# Side-chain swaps in a minibinder against a bacterial nucleotidyltransferase domain

The binder covers a helix face, an adjacent strand and nearby loops of its target, a bacterial polymerase beta nucleotidyltransferase domain-containing protein. This surface mixes hydrophobic patches with charged side chains. All structures and effects on binding described here are computational predictions, not measurements.

Target sequence: MLGLSETELLTLRKVFTKFDAIEEVILFGSRAFGTHQKASDVDLAIKGKNIDLDTLAKLKYILEEETNLPYFFDVVIYDKISDKALKMAIDEGGIKIYMQEFKYA

Starting binder: QKLTKEEYKETRAKYYPISYFILAARNGFLPKGVSKEEYNKKYAEFKELRKELYEYEEENEEEEEENQ

The 68-residue binder lays its first helix across target Leu53, Leu56, Ala57 and Lys60, and its second against target Asp41 and Phe72. Swaps are always in the binder, and target residues are marked as such. Each trial is compared with the parent sequence, the best design up to that point.

## Trial 1: Tyr20Met + Lys51Ala + Leu53Phe

Tyr20, in the first helix, rests on target Ala57 and Lys60. In the second, Leu53 lies against target Phe72, and Lys51 has no lasting partner. Computed binding goes down. Met20 and Phe53 keep the same partners, but Ser19 loses its hydrogen bond to target Lys60, which may contribute.

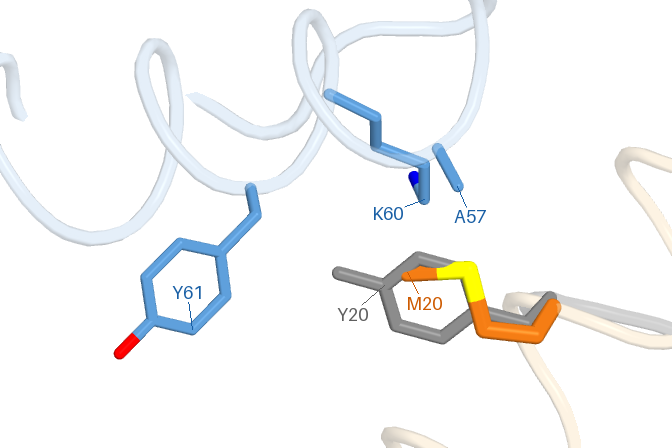
Tyr20Met beside target Ala57, Lys60 and Tyr61, with the old side chain gray, the new one orange and target residues blue. These views use one predicted model apiece and draw its polar contacts as dashes; a bond that most other predictions lack is treated as absent in the text.

## Trial 2: Ser19Leu + Tyr20Phe + Tyr54Leu

Ser19 and Tyr20 both meet target Lys60. Tyr54, in the second helix, leans on target Phe72 and hydrogen-bonds to the backbone of target Ser40 and Phe72. The result is a large predicted loss, with no reliable binding position. All three swaps remove a hydroxyl, and the hydrogen bonds from positions 19 and 54 are plausible casualties.

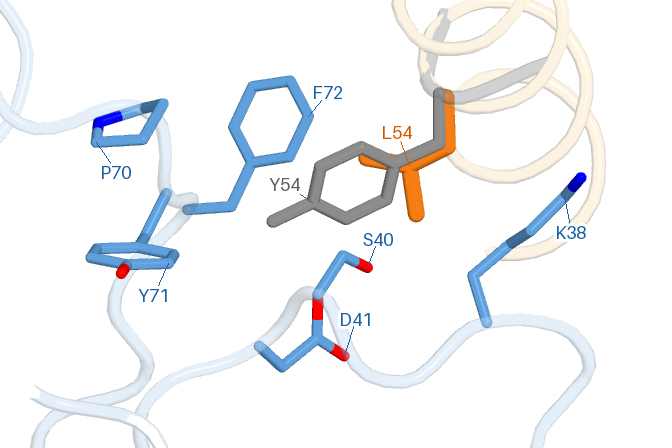
Tyr54Leu, laid onto the parent pose, near target Ser40, Asp41 and Phe72.

## Trial 3: Arg12Met + Tyr20Phe + Glu58Lys

Arg12, in the first helix, forms a salt bridge with target Glu65. Tyr20 covers target Ala57 and Lys60, and Glu58 touches target Lys38. The predicted effect is negative. Phe20 shifts to target Leu53 and Ala57, Lys58 finds no partner, and Tyr54 loses hold of target Phe72. Uncharged Met12 only grazes target Glu65, so the missing salt bridge is one likely cost.

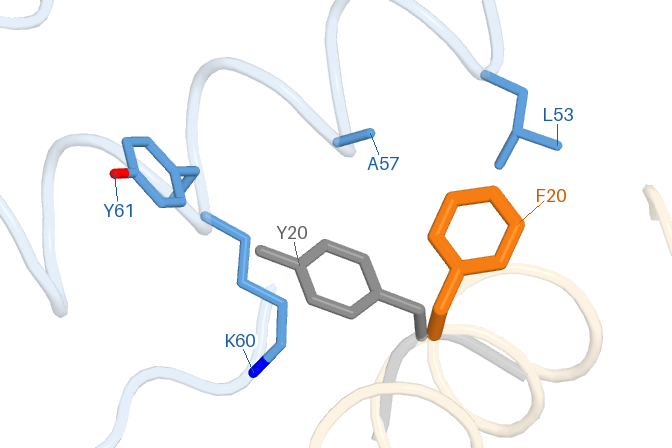
Tyr20Phe among target Leu53, Ala57, Lys60 and Tyr61.

## Trial 4: Tyr15Phe + Leu53Asn + Tyr54Arg

Tyr15, Leu53 and Tyr54 together surround target Phe72. Computed binding falls sharply, and the binder cannot be placed with confidence. Polar asparagine and charged arginine probably make a poorer cover for this hydrophobic ring.

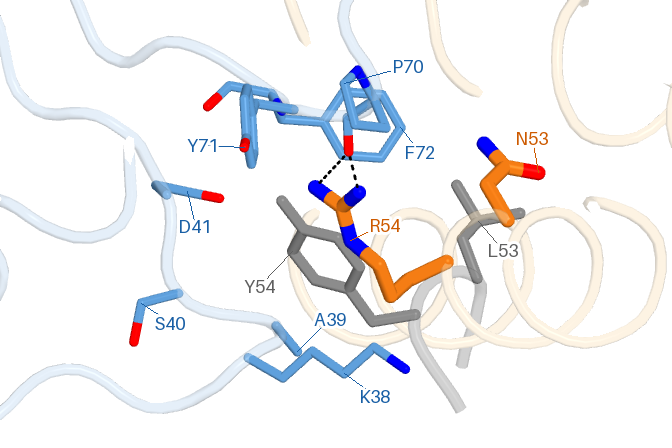
Tyr54Arg and Leu53Asn near target Asp41, Tyr71 and Phe72.

## Trial 5: Tyr16Ala + Glu55Arg + Glu58Gln

Tyr16 lies against target Glu65 and hydrogen-bonds to it, Glu58 touches target Lys38, and Glu55 is free of the target. Computed binding is essentially unchanged, and the parent sequence stays. None of the new residues holds a contact, suggesting that the old ones at 16 and 58 add little.

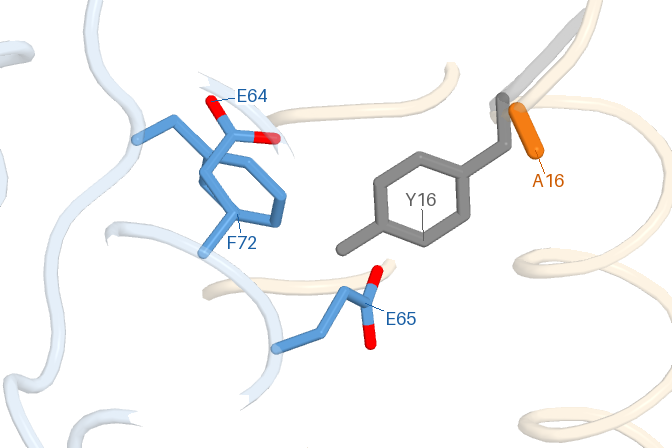
Tyr16Ala near target Glu64, Glu65 and Phe72.

## Trial 6: Arg12Lys + Phe29Trp + Arg50Glu

Arg12 pairs with target Glu65. Phe29, in the loop after the first helix, sits among target Asp52, Leu53, Ile77 and Lys80. Arg50, in the second helix, forms salt bridges with target Asp41 and Asp74. A large predicted loss follows, leaving the pose uncertain. Glu50 would face these aspartates with a like charge, making it the main suspect.

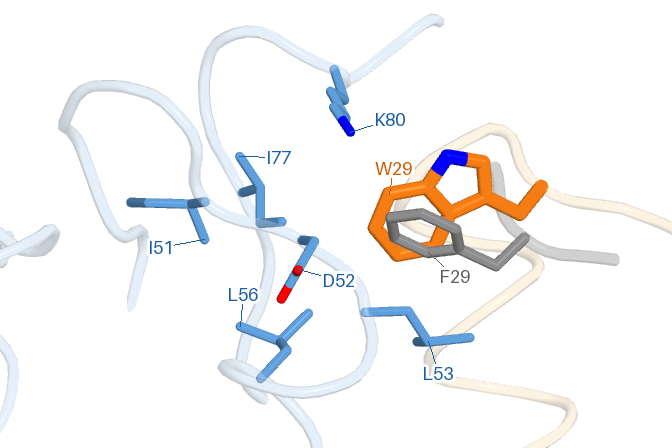
Phe29Trp near target Asp52, Leu53, Ile77 and Lys80.

## Trial 7: Tyr20Pro + Ala24Val + Glu55Gln

Tyr20 and Ala24 face the target helix, the former at target Ala57 and Lys60, the latter at target Leu53. Glu55 makes no regular contact. The predicted effect is strongly negative, with no dependable pose. Proline may distort the first helix, and branched valine may crowd a spot that fits alanine.

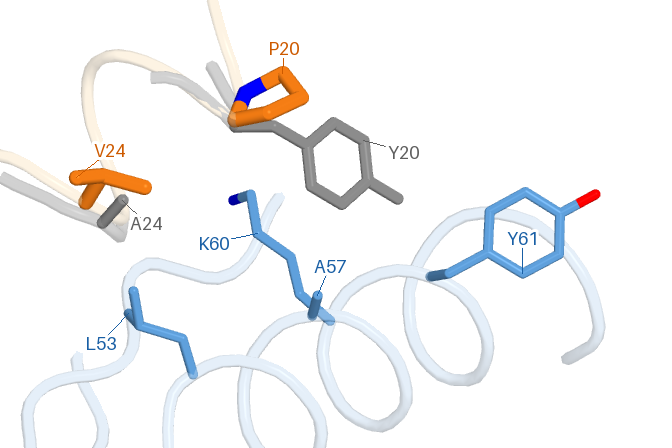
Tyr20Pro and Ala24Val opposite target Leu53, Ala57 and Lys60.

## Trial 8: Tyr16Arg + Phe29Trp + Arg50His

Tyr16 meets target Glu65, Phe29 covers the patch around target Leu53 and Ile77, and Arg50 bridges target Asp41 and Asp74. Computed binding drops steeply, and no convincing complex emerges. Histidine, shorter and mostly neutral, probably cannot replace those salt bridges. Both trials with Trp29 so far also remove Arg50, so the tryptophan cannot be judged from them.

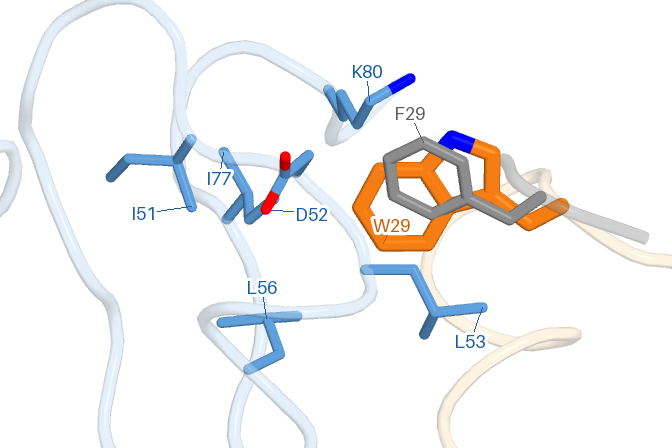
Phe29Trp beside target Leu53, Leu56 and Ile77.

## Trial 9: Leu53Trp + Tyr54Glu + Glu55Asp

Leu53 and Tyr54 press on target Phe72, with Tyr54 also bonding to the target backbone, while Glu55 has no partner. This set brings a large predicted loss and an unresolved pose. Glu54 would replace an aromatic ring with a negative charge near target Asp41, and Trp53 may be too bulky.

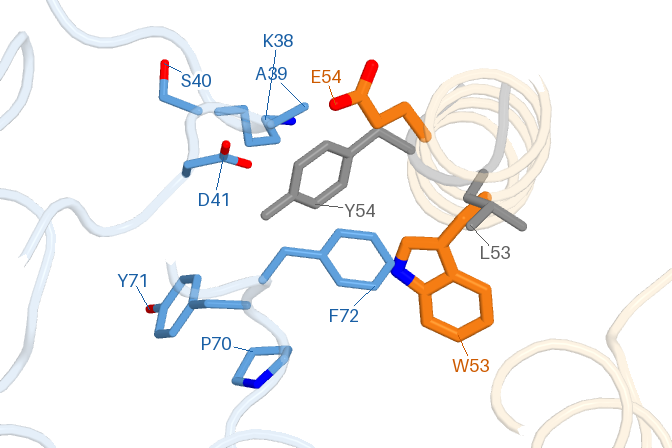
Tyr54Glu and Leu53Trp near target Ser40, Asp41 and Phe72.

## Trial 10: Arg12Lys + Arg26Lys + Leu53Glu

In the first helix, Arg12 and Arg26 form salt bridges with target Glu65 and Asp74, respectively. Leu53 touches target Phe72. Computed binding goes down, and the binder's placement is doubtful. Lysine keeps the charge but lacks arginine's broad hydrogen-bonding head, and Glu53 would bring a charge to a hydrophobic contact. Either could matter.

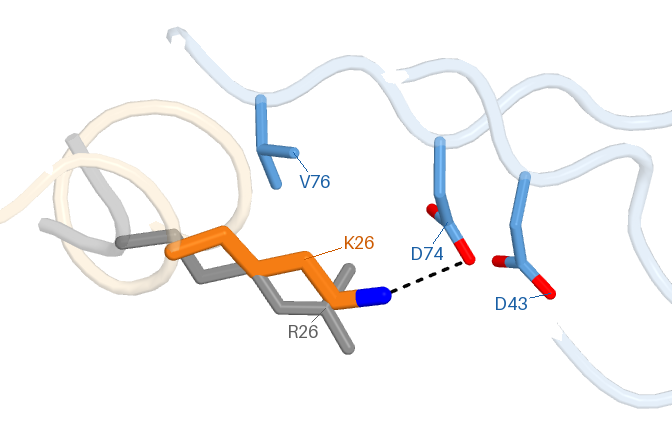
Arg26Lys near target Asp43, Asp74 and Val76.

## Trial 11: Phe29Met + Lys51Leu + Tyr54Phe

Phe29 reaches target Asp52, Leu53, Ile77 and Lys80, Lys51 has no steady contact, and Tyr54 bonds to the backbone of target Ser40 and Phe72. The outcome is a predicted loss. Met29 no longer reaches target Ile77, Phe54 touches only target Ala39, and Arg50 loses its salt bridge to target Asp74. A large ring at 29 and the hydroxyl at 54 may both be useful.

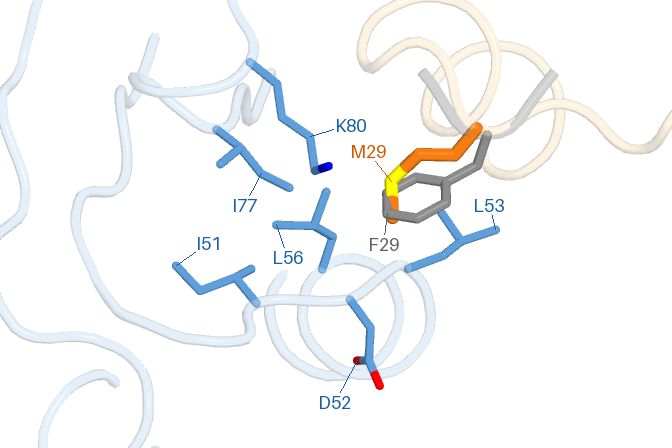
Phe29Met among target Asp52, Leu53, Ile77 and Lys80.

## Trial 12: Arg50Gln + Leu53Pro + Glu55Asp

Arg50 pairs with target Asp41 and Asp74 and, like Leu53, touches target Phe72. Glu55 stays clear of the target. The predicted effect is negative. Gln50 still meets target Phe72 but forms no salt bridge, while Pro53 loses contact and may bend the second helix. A new hydrogen bond from Tyr15 to target Glu64 apparently does not compensate.

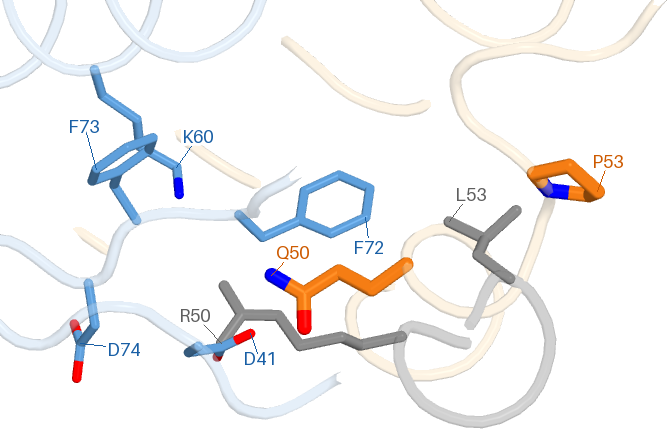
Arg50Gln and Leu53Pro near target Asp41, Phe72 and Asp74.

## Trial 13: Tyr16Arg + Tyr20Ile + Leu49Lys

Tyr16 hydrogen-bonds to target Glu65, Tyr20 rests on target Ala57 and Lys60, and Leu49 has no target partner. Computed binding holds about level, so the parent sequence is retained. Arg16 touches target Tyr61 and forms a salt bridge with target Glu65, while Ile20 keeps only target Ala57. Ser19 and Leu23 let go of target Lys60, so gains and losses may cancel.

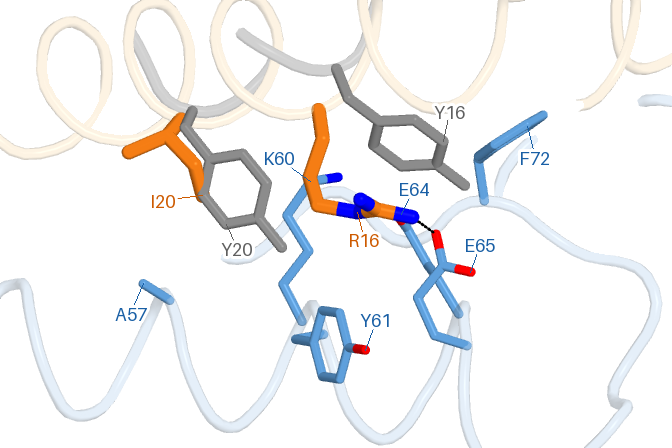
Tyr16Arg and Tyr20Ile along target Ala57, Lys60, Tyr61 and Glu65.

## Trial 14: Tyr20Phe + Phe29Trp + Glu57Met

Tyr20 lies on target Ala57 and Lys60, and Phe29 on target Asp52, Leu53, Ile77 and Lys80. Glu57, late in the second helix, has no lasting contact. Computed binding goes up, and this design becomes the parent sequence.

Phe20 adds target Leu53 to its partners, Trp29 adds target Leu56, and Met57 reaches target Pro70 and Phe72. Wider hydrophobic coverage is the likely reason, though no single swap can be credited. Trp29 is evidently acceptable here, which points toward the Arg50 swaps in trials 6 and 8.

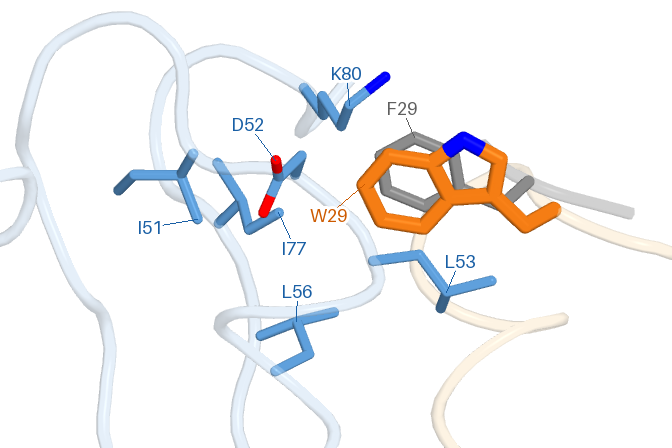
Phe29Trp among target Asp52, Leu53, Leu56, Ile77 and Lys80.

## Trial 15: Leu23Lys + Leu53Met + Glu61Val

Leu23, in the first helix, nestles among target Leu56, Lys60 and Val75. Leu53 touches target Phe72, and Glu61 has no partner. The predicted loss is large, and no trustworthy pose remains. Lys23 is the likeliest cause, since it would push a positive charge into a hydrophobic site beside target Lys60.

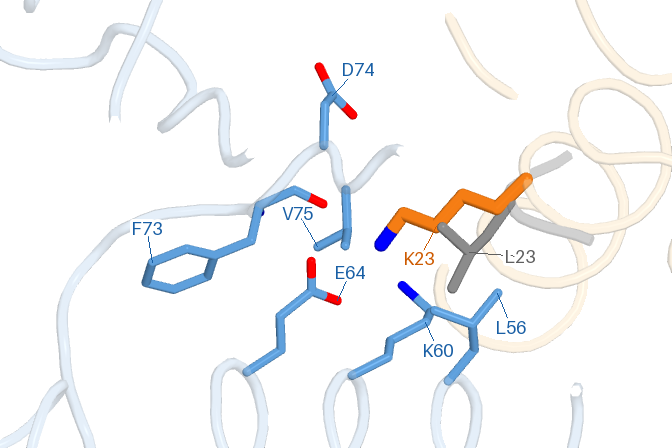
Leu23Lys, laid onto the parent pose, near target Leu56, Lys60 and Val75.

## Trial 16: Lys2Thr + Pro17Val + Phe46Met

Neither Lys2, near the N terminus, nor Pro17, in the first helix, holds the target. Phe46, in the second helix, just brushes target Asp74. The trial gives a predicted gain, and all three swaps are carried forward.

The new residues' own contacts do not explain this, as they match the old. Elsewhere, Tyr15 hydrogen-bonds to target Glu64 and Ala24 regains target Leu53, while Tyr16 and Phe20 leave target Lys60. Removing the proline may let the first helix settle differently.

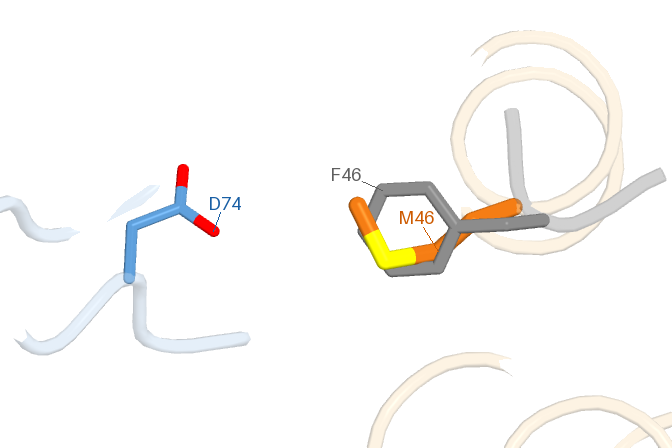
Phe46Met near target Asp74.

## Trial 17: Glu6Lys + Tyr16Met + Leu53Met

Glu6, early in the first helix, is away from the interface. Tyr16 now rests on target Tyr61, and Leu53 on target Phe72. The predicted effect is positive, making this the new parent sequence.

Met16 spans target Tyr61 and Glu65, Met53 stays on target Phe72, and Lys6 makes no contact. Phe20 trades target Leu53 for target Lys60. The flexible methionines may fit a little more closely, though their separate effects are unknown. The presence of Met53 here strengthens the case against Lys23 in trial 15.

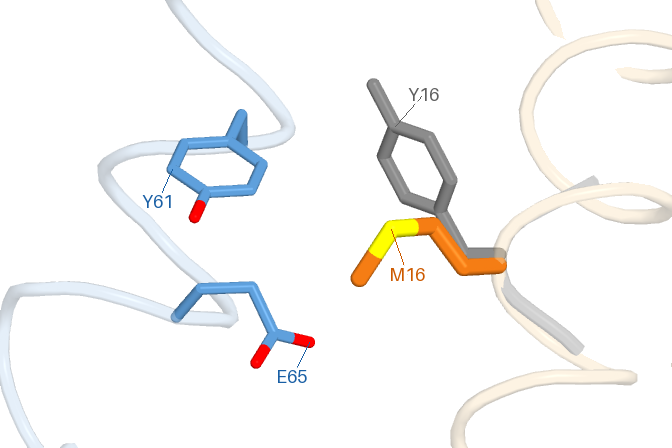
Tyr16Met beside target Tyr61 and Glu65.

## Trial 18: Trp29Leu + Tyr54Met + Met57Tyr

Trp29 covers target Asp52, Leu53, Ile77 and Lys80. Tyr54 now lies against target Ala39, Tyr71 and Phe72, hydrogen-bonding to target Asp41 and the Phe72 backbone. Met57 touches target Pro70 and Phe72. Computed binding declines. Leu29 keeps only target Leu53 and Lys80, Met54 only target Phe72, and Tyr57 only target Pro70. Thinner packing and the lost hydrogen bonds probably account for the result.

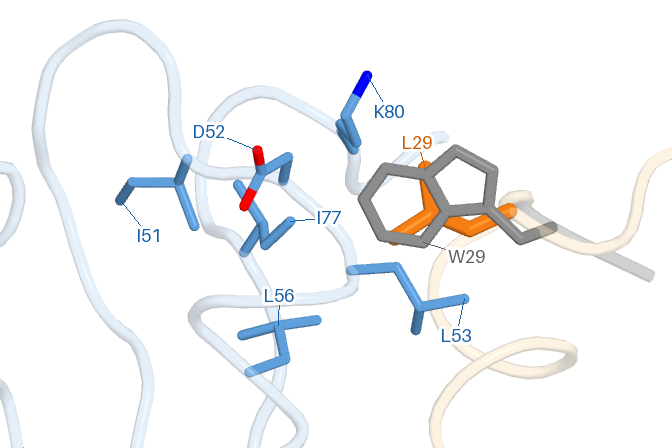
Trp29Leu near target Asp52, Leu53, Ile77 and Lys80.

## The final design

The best design is that of trial 17, with a confidently modelled interface and a large predicted gain over the start. It carries Lys2Thr + Glu6Lys + Tyr16Met + Pro17Val + Tyr20Phe + Phe29Trp + Phe46Met + Leu53Met + Glu57Met.

Final binder: QTLTKKEYKETRAKYMVISFFILAARNGWLPKGVSKEEYNKKYAEMKELRKEMYEYMEENEEEEEENQ

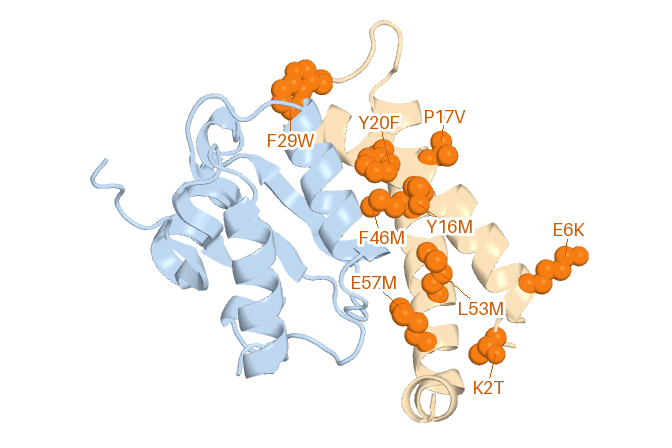
The final complex, with the target pale blue, the binder pale orange and side chains that differ from the start as orange spheres.

## What this target wants from a binder

The predictions favor hydrophobic cover on two patches, although every trial combines swaps and so each preference is an inference. Along the target helix, they favor Phe20, Leu23 and a small Ala24, followed by a large aromatic at 29 that reaches target Ile77. Around target Phe72, they favor Tyr15 and Tyr54, with flexible nonpolar side chains such as methionine at 53 and 57. Every design that replaces Tyr54 shows a predicted loss, suggesting that both its ring and its hydroxyl count.

The predictions also favor arginines facing the target's acids: Arg12 at target Glu65, Arg26 at target Asp74, and Arg50 between target Asp41 and Asp74. Ser19 hydrogen-bonds to target Lys60. Asn27, never varied, bonds to the backbone of target Val75 and Ile77. Positions 16 and 58 appear more forgiving.

The predictions disfavor losing those arginines, placing a charge at 23, 53 or 54, shrinking the side chain at 29, and introducing proline into either contact helix.